# Nanobody changes against CheX

The target was the chemotaxis protein CheX from Alicyclobacillus.

Target sequence: MEILSPMTELIDGIGNALGTVLPLPVSLGTPDVVDGAVYQPEMGVLVGVTGDFRGRIIIQASQSVFSSFGMNMYGMALEGDMLESFVGEIGNMIAGSTCTVISQKGLTLDITPPTVLVGHTKLSGFAHALKIPVDIDGVGELQVLLVLEEHLSQQ

Starting nanobody, numbered sequentially along its chain: QVQLQESGGGLVQPGGSLRLSCAASGRTFIIYFSSWFRQAPGKEREFVATAFGATGKTFYADSVQGRFTVSRDNAKNTVYLQMNSLKPEDTAVYYCAIFAKSPGERGKFYWGQGTQVTVSS

A model of the two together, with the target as the first chain:
């Protein structure tokens, strides 16, 4: 019997959450390690995490990708502050579903309310982050950043 | 499956008020956001109001800003639209729309059957 690493379980949980929350087919690409700083494209949502993982999960994409989610999920074009609140809702939906999937794997993940990030930003203050590209069929690409403390995976 | 039932529509004079309710029922589900749309005869369905759960914010179409208030009662899985200072232009069928997810299913919009609001002297 093989026991997957906690990090592998988290990535699989995020993939499952994306696939069940969004009404569109999603495909996860190959994770890549990034060092020191990451530049956000236009919009993102940050969710803090504790429990078996500690740090932040960030979901980011262009404004046009999030607007397309609005059209597909909400049924209308979203702009301005309404789009920002919708992006926060996207983060909340994905994080909540991840918590559910992770608990079924015997792990615990506690999350914070989402923080919406607007504008091209530099994210720093970490040694390493794991960047997971995600293709959304018919819409475009988003990225999931796992900015986690190194000792979380020692189990 | 989630099922929605709107109520509270009716005939009201200009300047009057109505409170619409939208009760959501079904097996276990989580409601992520709740919206009201309306459709007047011969026109396309248009956005009226929405309430986002995570941010706690509400948004309104310009035509109803300041007159309508959307709210939620999570314990009852019910969404409300308080409509004040009603005008003949508010005459329409009002639809509740909820984006919700049940375990093992994709999230999606659920729509009610609609409730008629008529504002007339």

All structures and binding effects described here came from calculation rather than experiment.

## p.Arg106Glu

In the nanobody's CDR3, Arg106 hydrogen-bonded to the backbone of target Gly19 and Leu22 and rested against Thr20. Predicted binding was weaker with glutamate there. Glu106 lost those bonds, touched target Pro25 and lay near Asp137, so charge repulsion probably contributed.

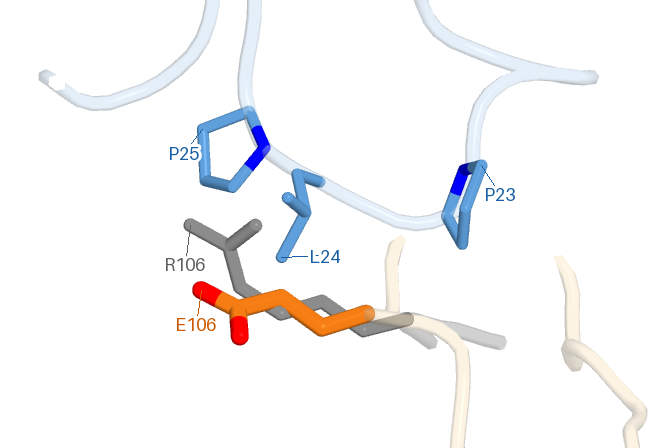
The p.Arg106Glu change near target Pro23, Leu24 and Pro25, with the old binder overlaid on the new pose (old side chain gray, new orange, target residues blue). Dashes in these pictures mark polar contacts in a single prediction; the description keeps to bonds found in a majority of the models.

## p.Phe99Arg

Phe99, also in CDR3, lay against target Met73 and Met93. Its replacement by arginine was disfavored by the calculation. Arg99 reached the backbone of target Val21 but left both methionines, suggesting that a hydrogen bond could not repay the lost hydrophobic packing.

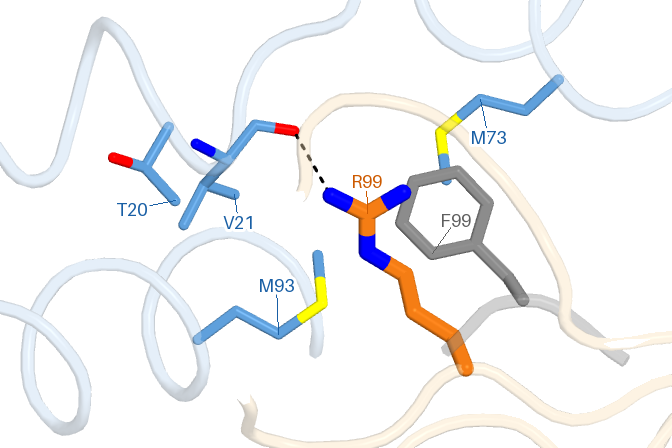
The p.Phe99Arg change with target Thr20, Val21, Met73 and Met93.

## p.Ser35Asp

Ser35 in CDR1 only grazed target Tyr74. Aspartate here was predicted to be harmful. It made closer contact with Tyr74, but probably at the cost of burying a charge among aromatic side chains.

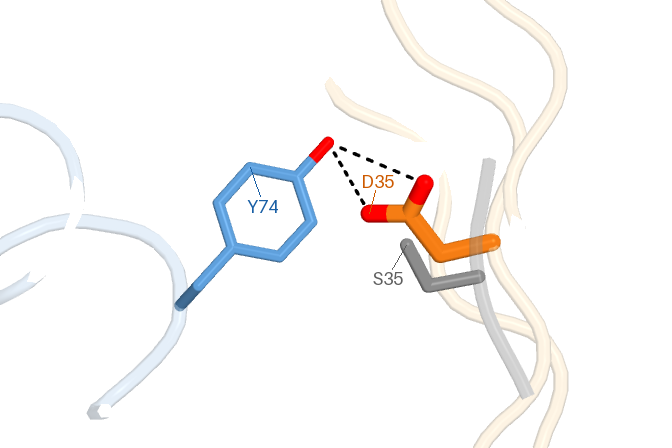
The p.Ser35Asp change beside target Tyr74.

## p.Phe99Tyr

This mutant added a hydroxyl to the CDR3 ring that contacted target Met73 and Met93. Predicted binding was improved, and it became the working design. Tyr99 kept both methionines, touched target Pro23 and hydrogen-bonded to the Val21 backbone, apparently adding a polar anchor without sacrificing packing.

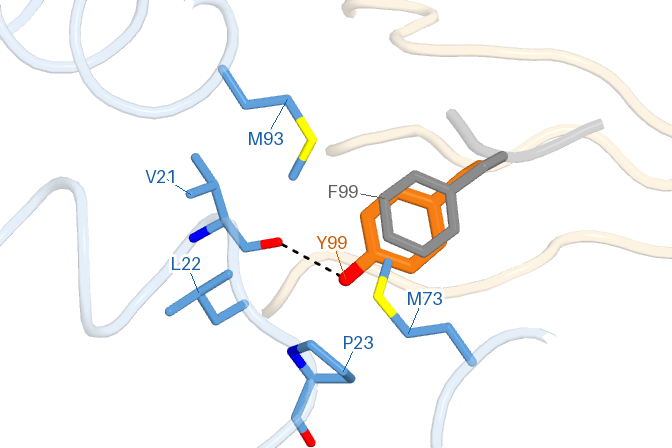
The p.Phe99Tyr change with target Val21, Leu22, Pro23, Met73 and Met93.

## p.Phe52Tyr and p.Lys57His

In CDR2, Phe52 sat against target Tyr74, Met82, Ser85, Phe86 and Glu89, while Lys57 brushed Ser85. Changing both left predicted binding about the same, and the pair was not kept. Tyr52 hydrogen-bonded to Tyr74, His57 to Ser85 and the binder's Thr55 backbone to Glu89. These gains may have been offset by losing the Met82 contact and Arg106's bond to target Leu22.

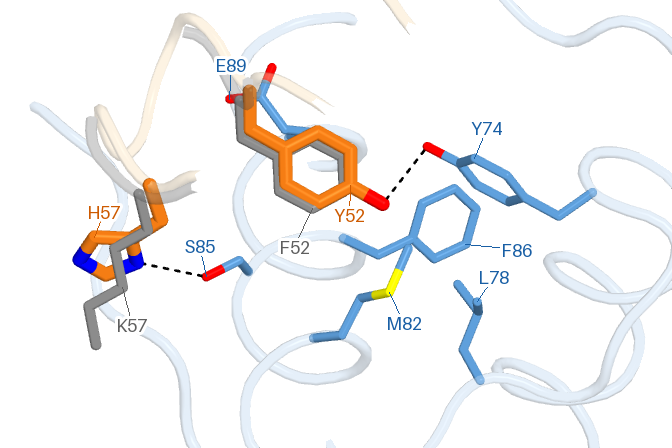
The p.Phe52Tyr and p.Lys57His changes with target Tyr74, Leu78, Met82, Ser85, Phe86 and Glu89.

## p.Thr55Asn

Thr55 in CDR2 made light contact with target Ser85 and Glu89. The asparagine mutant was predicted to bind more weakly. Asn55 only skimmed Glu89, while the binder's Arg106 gained a bond to the target's Leu24 backbone. These small shifts did not clearly explain the result.

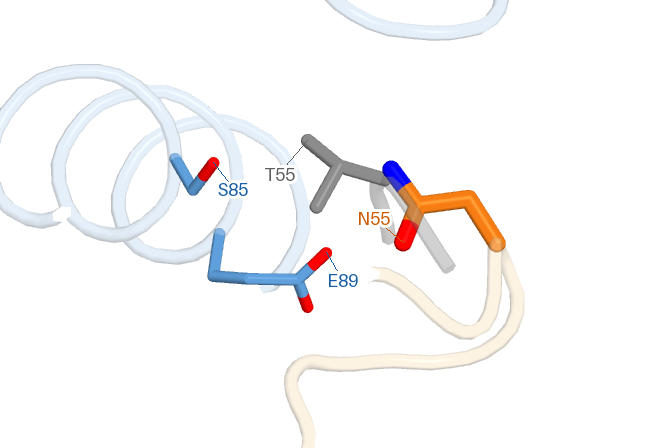
The p.Thr55Asn change with target Ser85 and Glu89.

## p.Phe59Leu

The CDR2 ring of Phe59 covered Asp81, Met82 and Ser85 on a target helix. With leucine, predicted binding was much weaker. Leu59 no longer reached Asp81, and Arg106 lost its bond to target Leu22. Although the binder's Thr55 gained bonds to Glu89 and contact with Asn92, the smaller side chain seemed a poor substitute for a broad, flat ring.

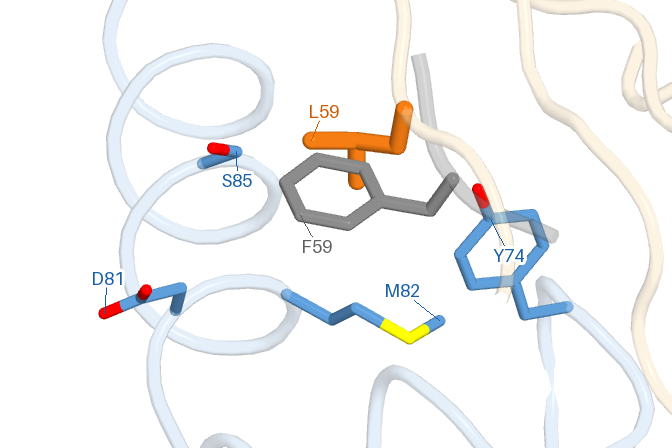
The p.Phe59Leu change with target Tyr74, Asp81, Met82 and Ser85.

## p.Phe59Lys and p.Arg106Glu

This mutant altered both Phe59, over target Asp81, Met82 and Ser85, and Arg106, which bonded to the Gly19 and Leu22 backbone and touched Thr20, Leu22 and Pro23. The calculation strongly disfavored it. The complex could not be modelled reliably, so new contacts were uncertain. Glu106 had already been unfavorable alone, and losing the ring may have compounded that.

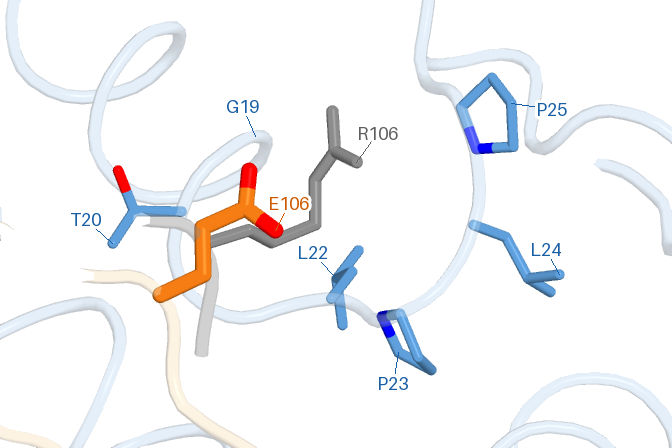
The p.Arg106Glu change with target Gly19, Thr20, Leu22, Pro23, Leu24 and Pro25.

## p.Gly53Ser and p.Gly107Ala

Both glycines bound through their backbones, Gly53 in CDR2 to target Glu89 and Gly107 in CDR3 to the backbone of target Thr20. Together the changes were predicted to be helpful, and both entered the working design. The bonds survived, and Ala107 added contact with target Val21. That packing or stiffer loops could have explained the gain, but neither change was tried alone.

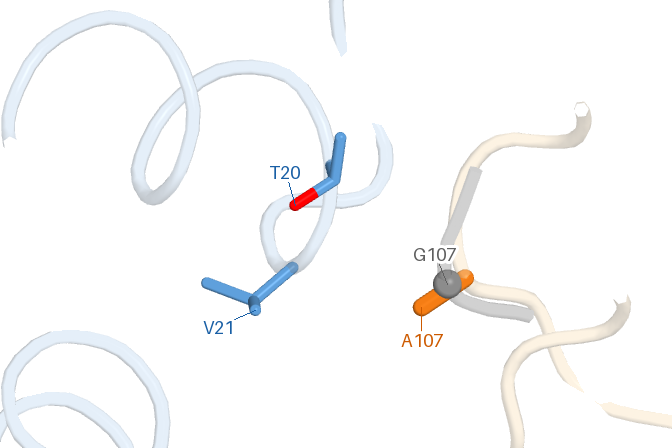
The p.Gly107Ala change with target Thr20 and Val21.

## p.Phe33Met

In the working design, Phe33 of CDR1 touched target Met73, Tyr74 and Met93. Methionine was favored by the calculation and carried forward. Met33 kept Met73 and Tyr74 and exchanged Met93 for Phe86 and Glu89, while the binder's Arg106 left target Pro23. Since Phe33 had reached Phe86 and Glu89 in the starting design, the advantage may have been a flexible chain's closer fit rather than new partners.

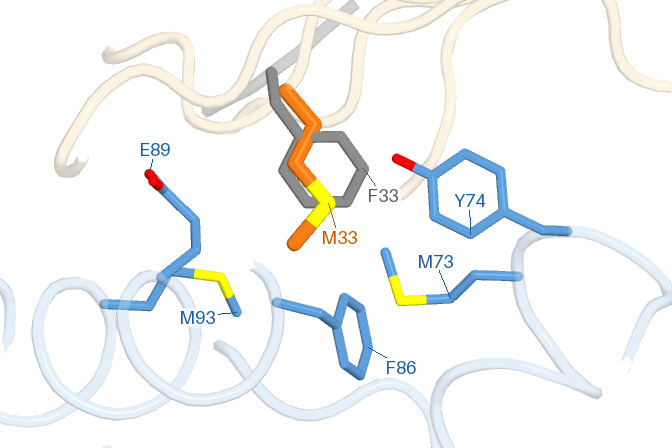
The p.Phe33Met change with target Met73, Tyr74, Phe86, Glu89 and Met93.

## p.Phe59Trp and p.Arg106Thr

Phe59 still lay over target Asp81, Met82 and Ser85, and Arg106 still bonded to the Gly19 and Leu22 backbone. Predicted binding was reduced when both were replaced. Trp59 kept the ring's contacts and hydrogen-bonded to Ser85, which the binder's Thr55 no longer did. Thr106 merely touched target Thr20. Losing the long cationic side chain was a plausible cause, although the tryptophan could not be judged separately.

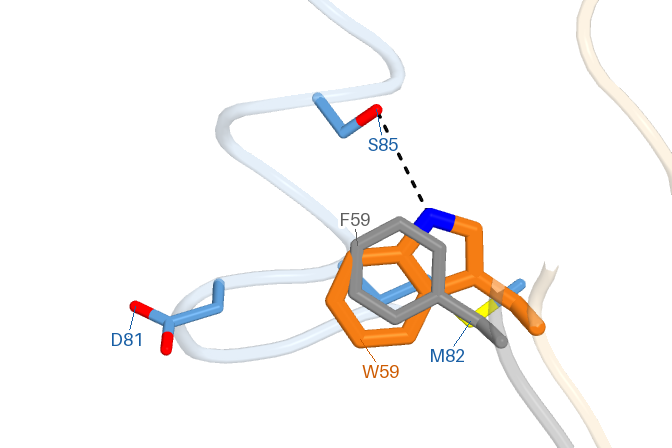
The p.Phe59Trp change with target Asp81, Met82 and Ser85.

## p.Glu105Asp

Glu105 in CDR3 had no lasting contact with the target. Shortening it to aspartate was predicted to be harmless but brought no clear gain, and it was not retained. Asp105 likewise stayed off the target and kept the same charge, which probably explained the indifference.

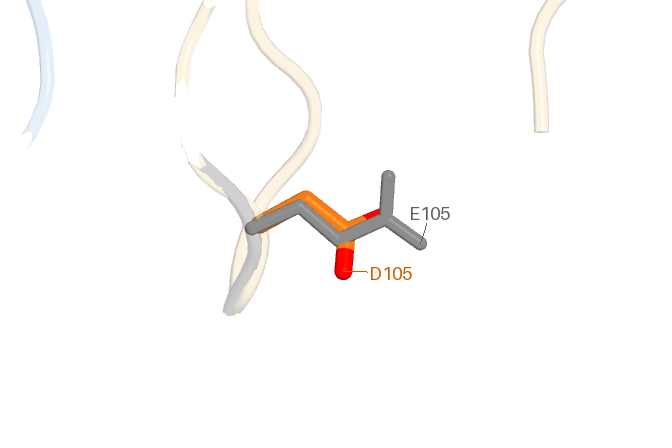
The p.Glu105Asp change, with no target residue near enough to draw.

## p.Met33Thr

Met33 fitted against target Met73, Tyr74, Phe86 and Glu89. Threonine gave weaker predicted binding. It lost Phe86 and scarcely reached the others, while the binder's Thr50 lost its bond and packing with Tyr74, and Thr55 its bond to Ser85. The short side chain apparently underfilled the site and loosened its neighbors.

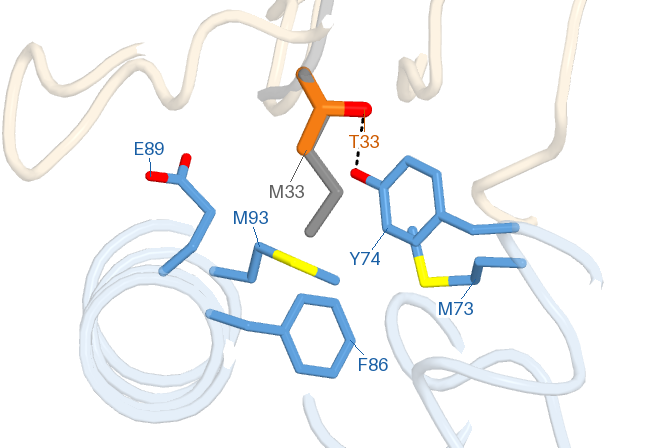
The p.Met33Thr change with target Met73, Tyr74, Phe86, Glu89 and Met93.

## p.Tyr99Arg

Tyr99 bonded to the target's Val21 backbone and lay against Met73 and Met93. With arginine, the nanobody was predicted to bind far more weakly. Only the Met73 contact remained, and the binder's Thr50, Thr55 and Ala107 also lost contacts. As with the earlier arginine, a charged chain seemed ill suited to this hydrophobic patch.

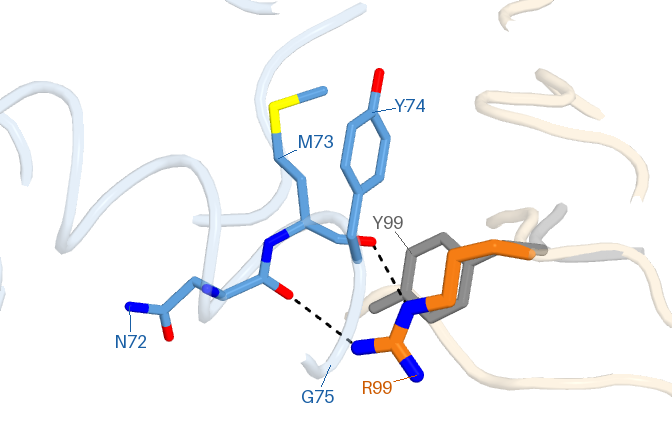
The p.Tyr99Arg change near target Asn72, Met73, Tyr74 and Gly75, with the old binder overlaid on the new pose.

## p.Arg106Lys

This mutant put lysine in place of the arginine bonded to the backbone of target Gly19 and Leu22. Predicted binding was essentially unchanged, and the working design kept arginine. Lys106 touched target Thr20 without making either bond, suggesting that a long, positive side chain mattered more than those particular bonds.

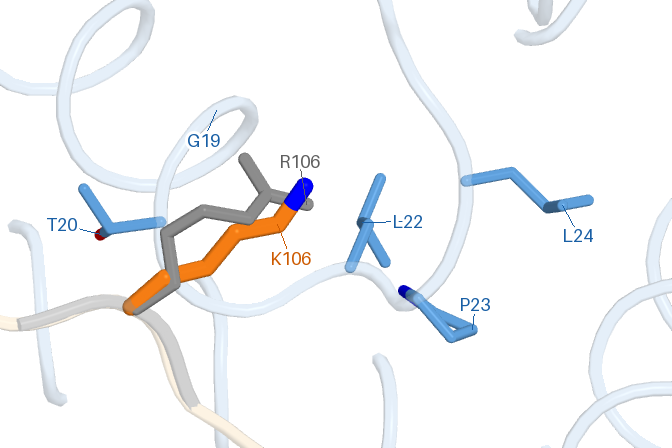
The p.Arg106Lys change with target Gly19, Thr20, Leu22, Pro23 and Leu24.

## The final design

The best design combined p.Phe33Met, p.Gly53Ser, p.Phe99Tyr and p.Gly107Ala. Its predicted binding was much stronger than the starting nanobody's, and its interface was modelled with confidence.

Final sequence: QVQLQESGGGLVQPGGSLRLSCAASGRTFIIYMSSWFRQAPGKEREFVATAFSATGKTFYADSVQGRFTVSRDNAKNTVYLQMNSLKPEDTAVYYCAIYAKSPGERAKFYWGQGTQVTVSS

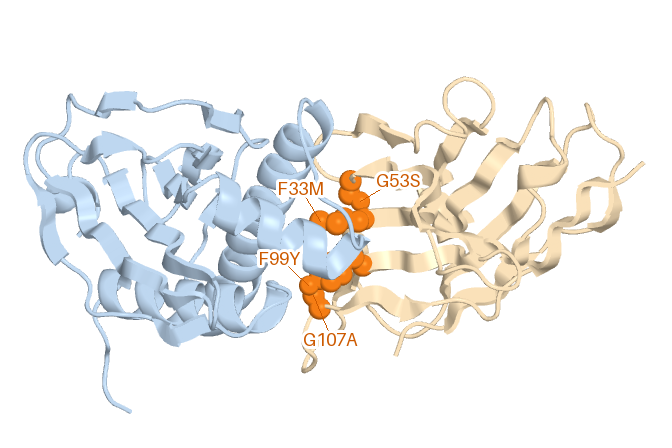
The final complex, with the target pale blue, the binder pale orange and side chains that differ from the start as orange spheres.

## What the predictions favored against CheX

The predictions favored hydrophobic coverage of target Met73, Tyr74, Met82, Phe86 and Met93. The binder's framework residues Phe37 and Phe47 joined Met33, Thr50 and Phe109 around Tyr74, while Phe52 and Phe59 covered the helix bearing Met82. Position 33 did best with a long, flexible nonpolar chain, 59 with phenylalanine, and 99 with tyrosine, which combined packing with a bond to the Val21 backbone.

Polar anchors flanked this core. The binder's Ser35 and Thr50 bonded to target Tyr74, Thr55 to Ser85, the backbones of Ser53 and Ala54 to Glu89, and that of Ala107 to Thr20. Serine at 53 and alanine at 107 were favored as a pair, and position 106 accepted arginine or lysine.

The calculations argued against acidic residues at binder positions 35 and 106, arginine at 99, asparagine at 55, threonine at 33 and leucine at 59. Extra hydrogen bonds did not improve predicted binding when they came at the expense of packing.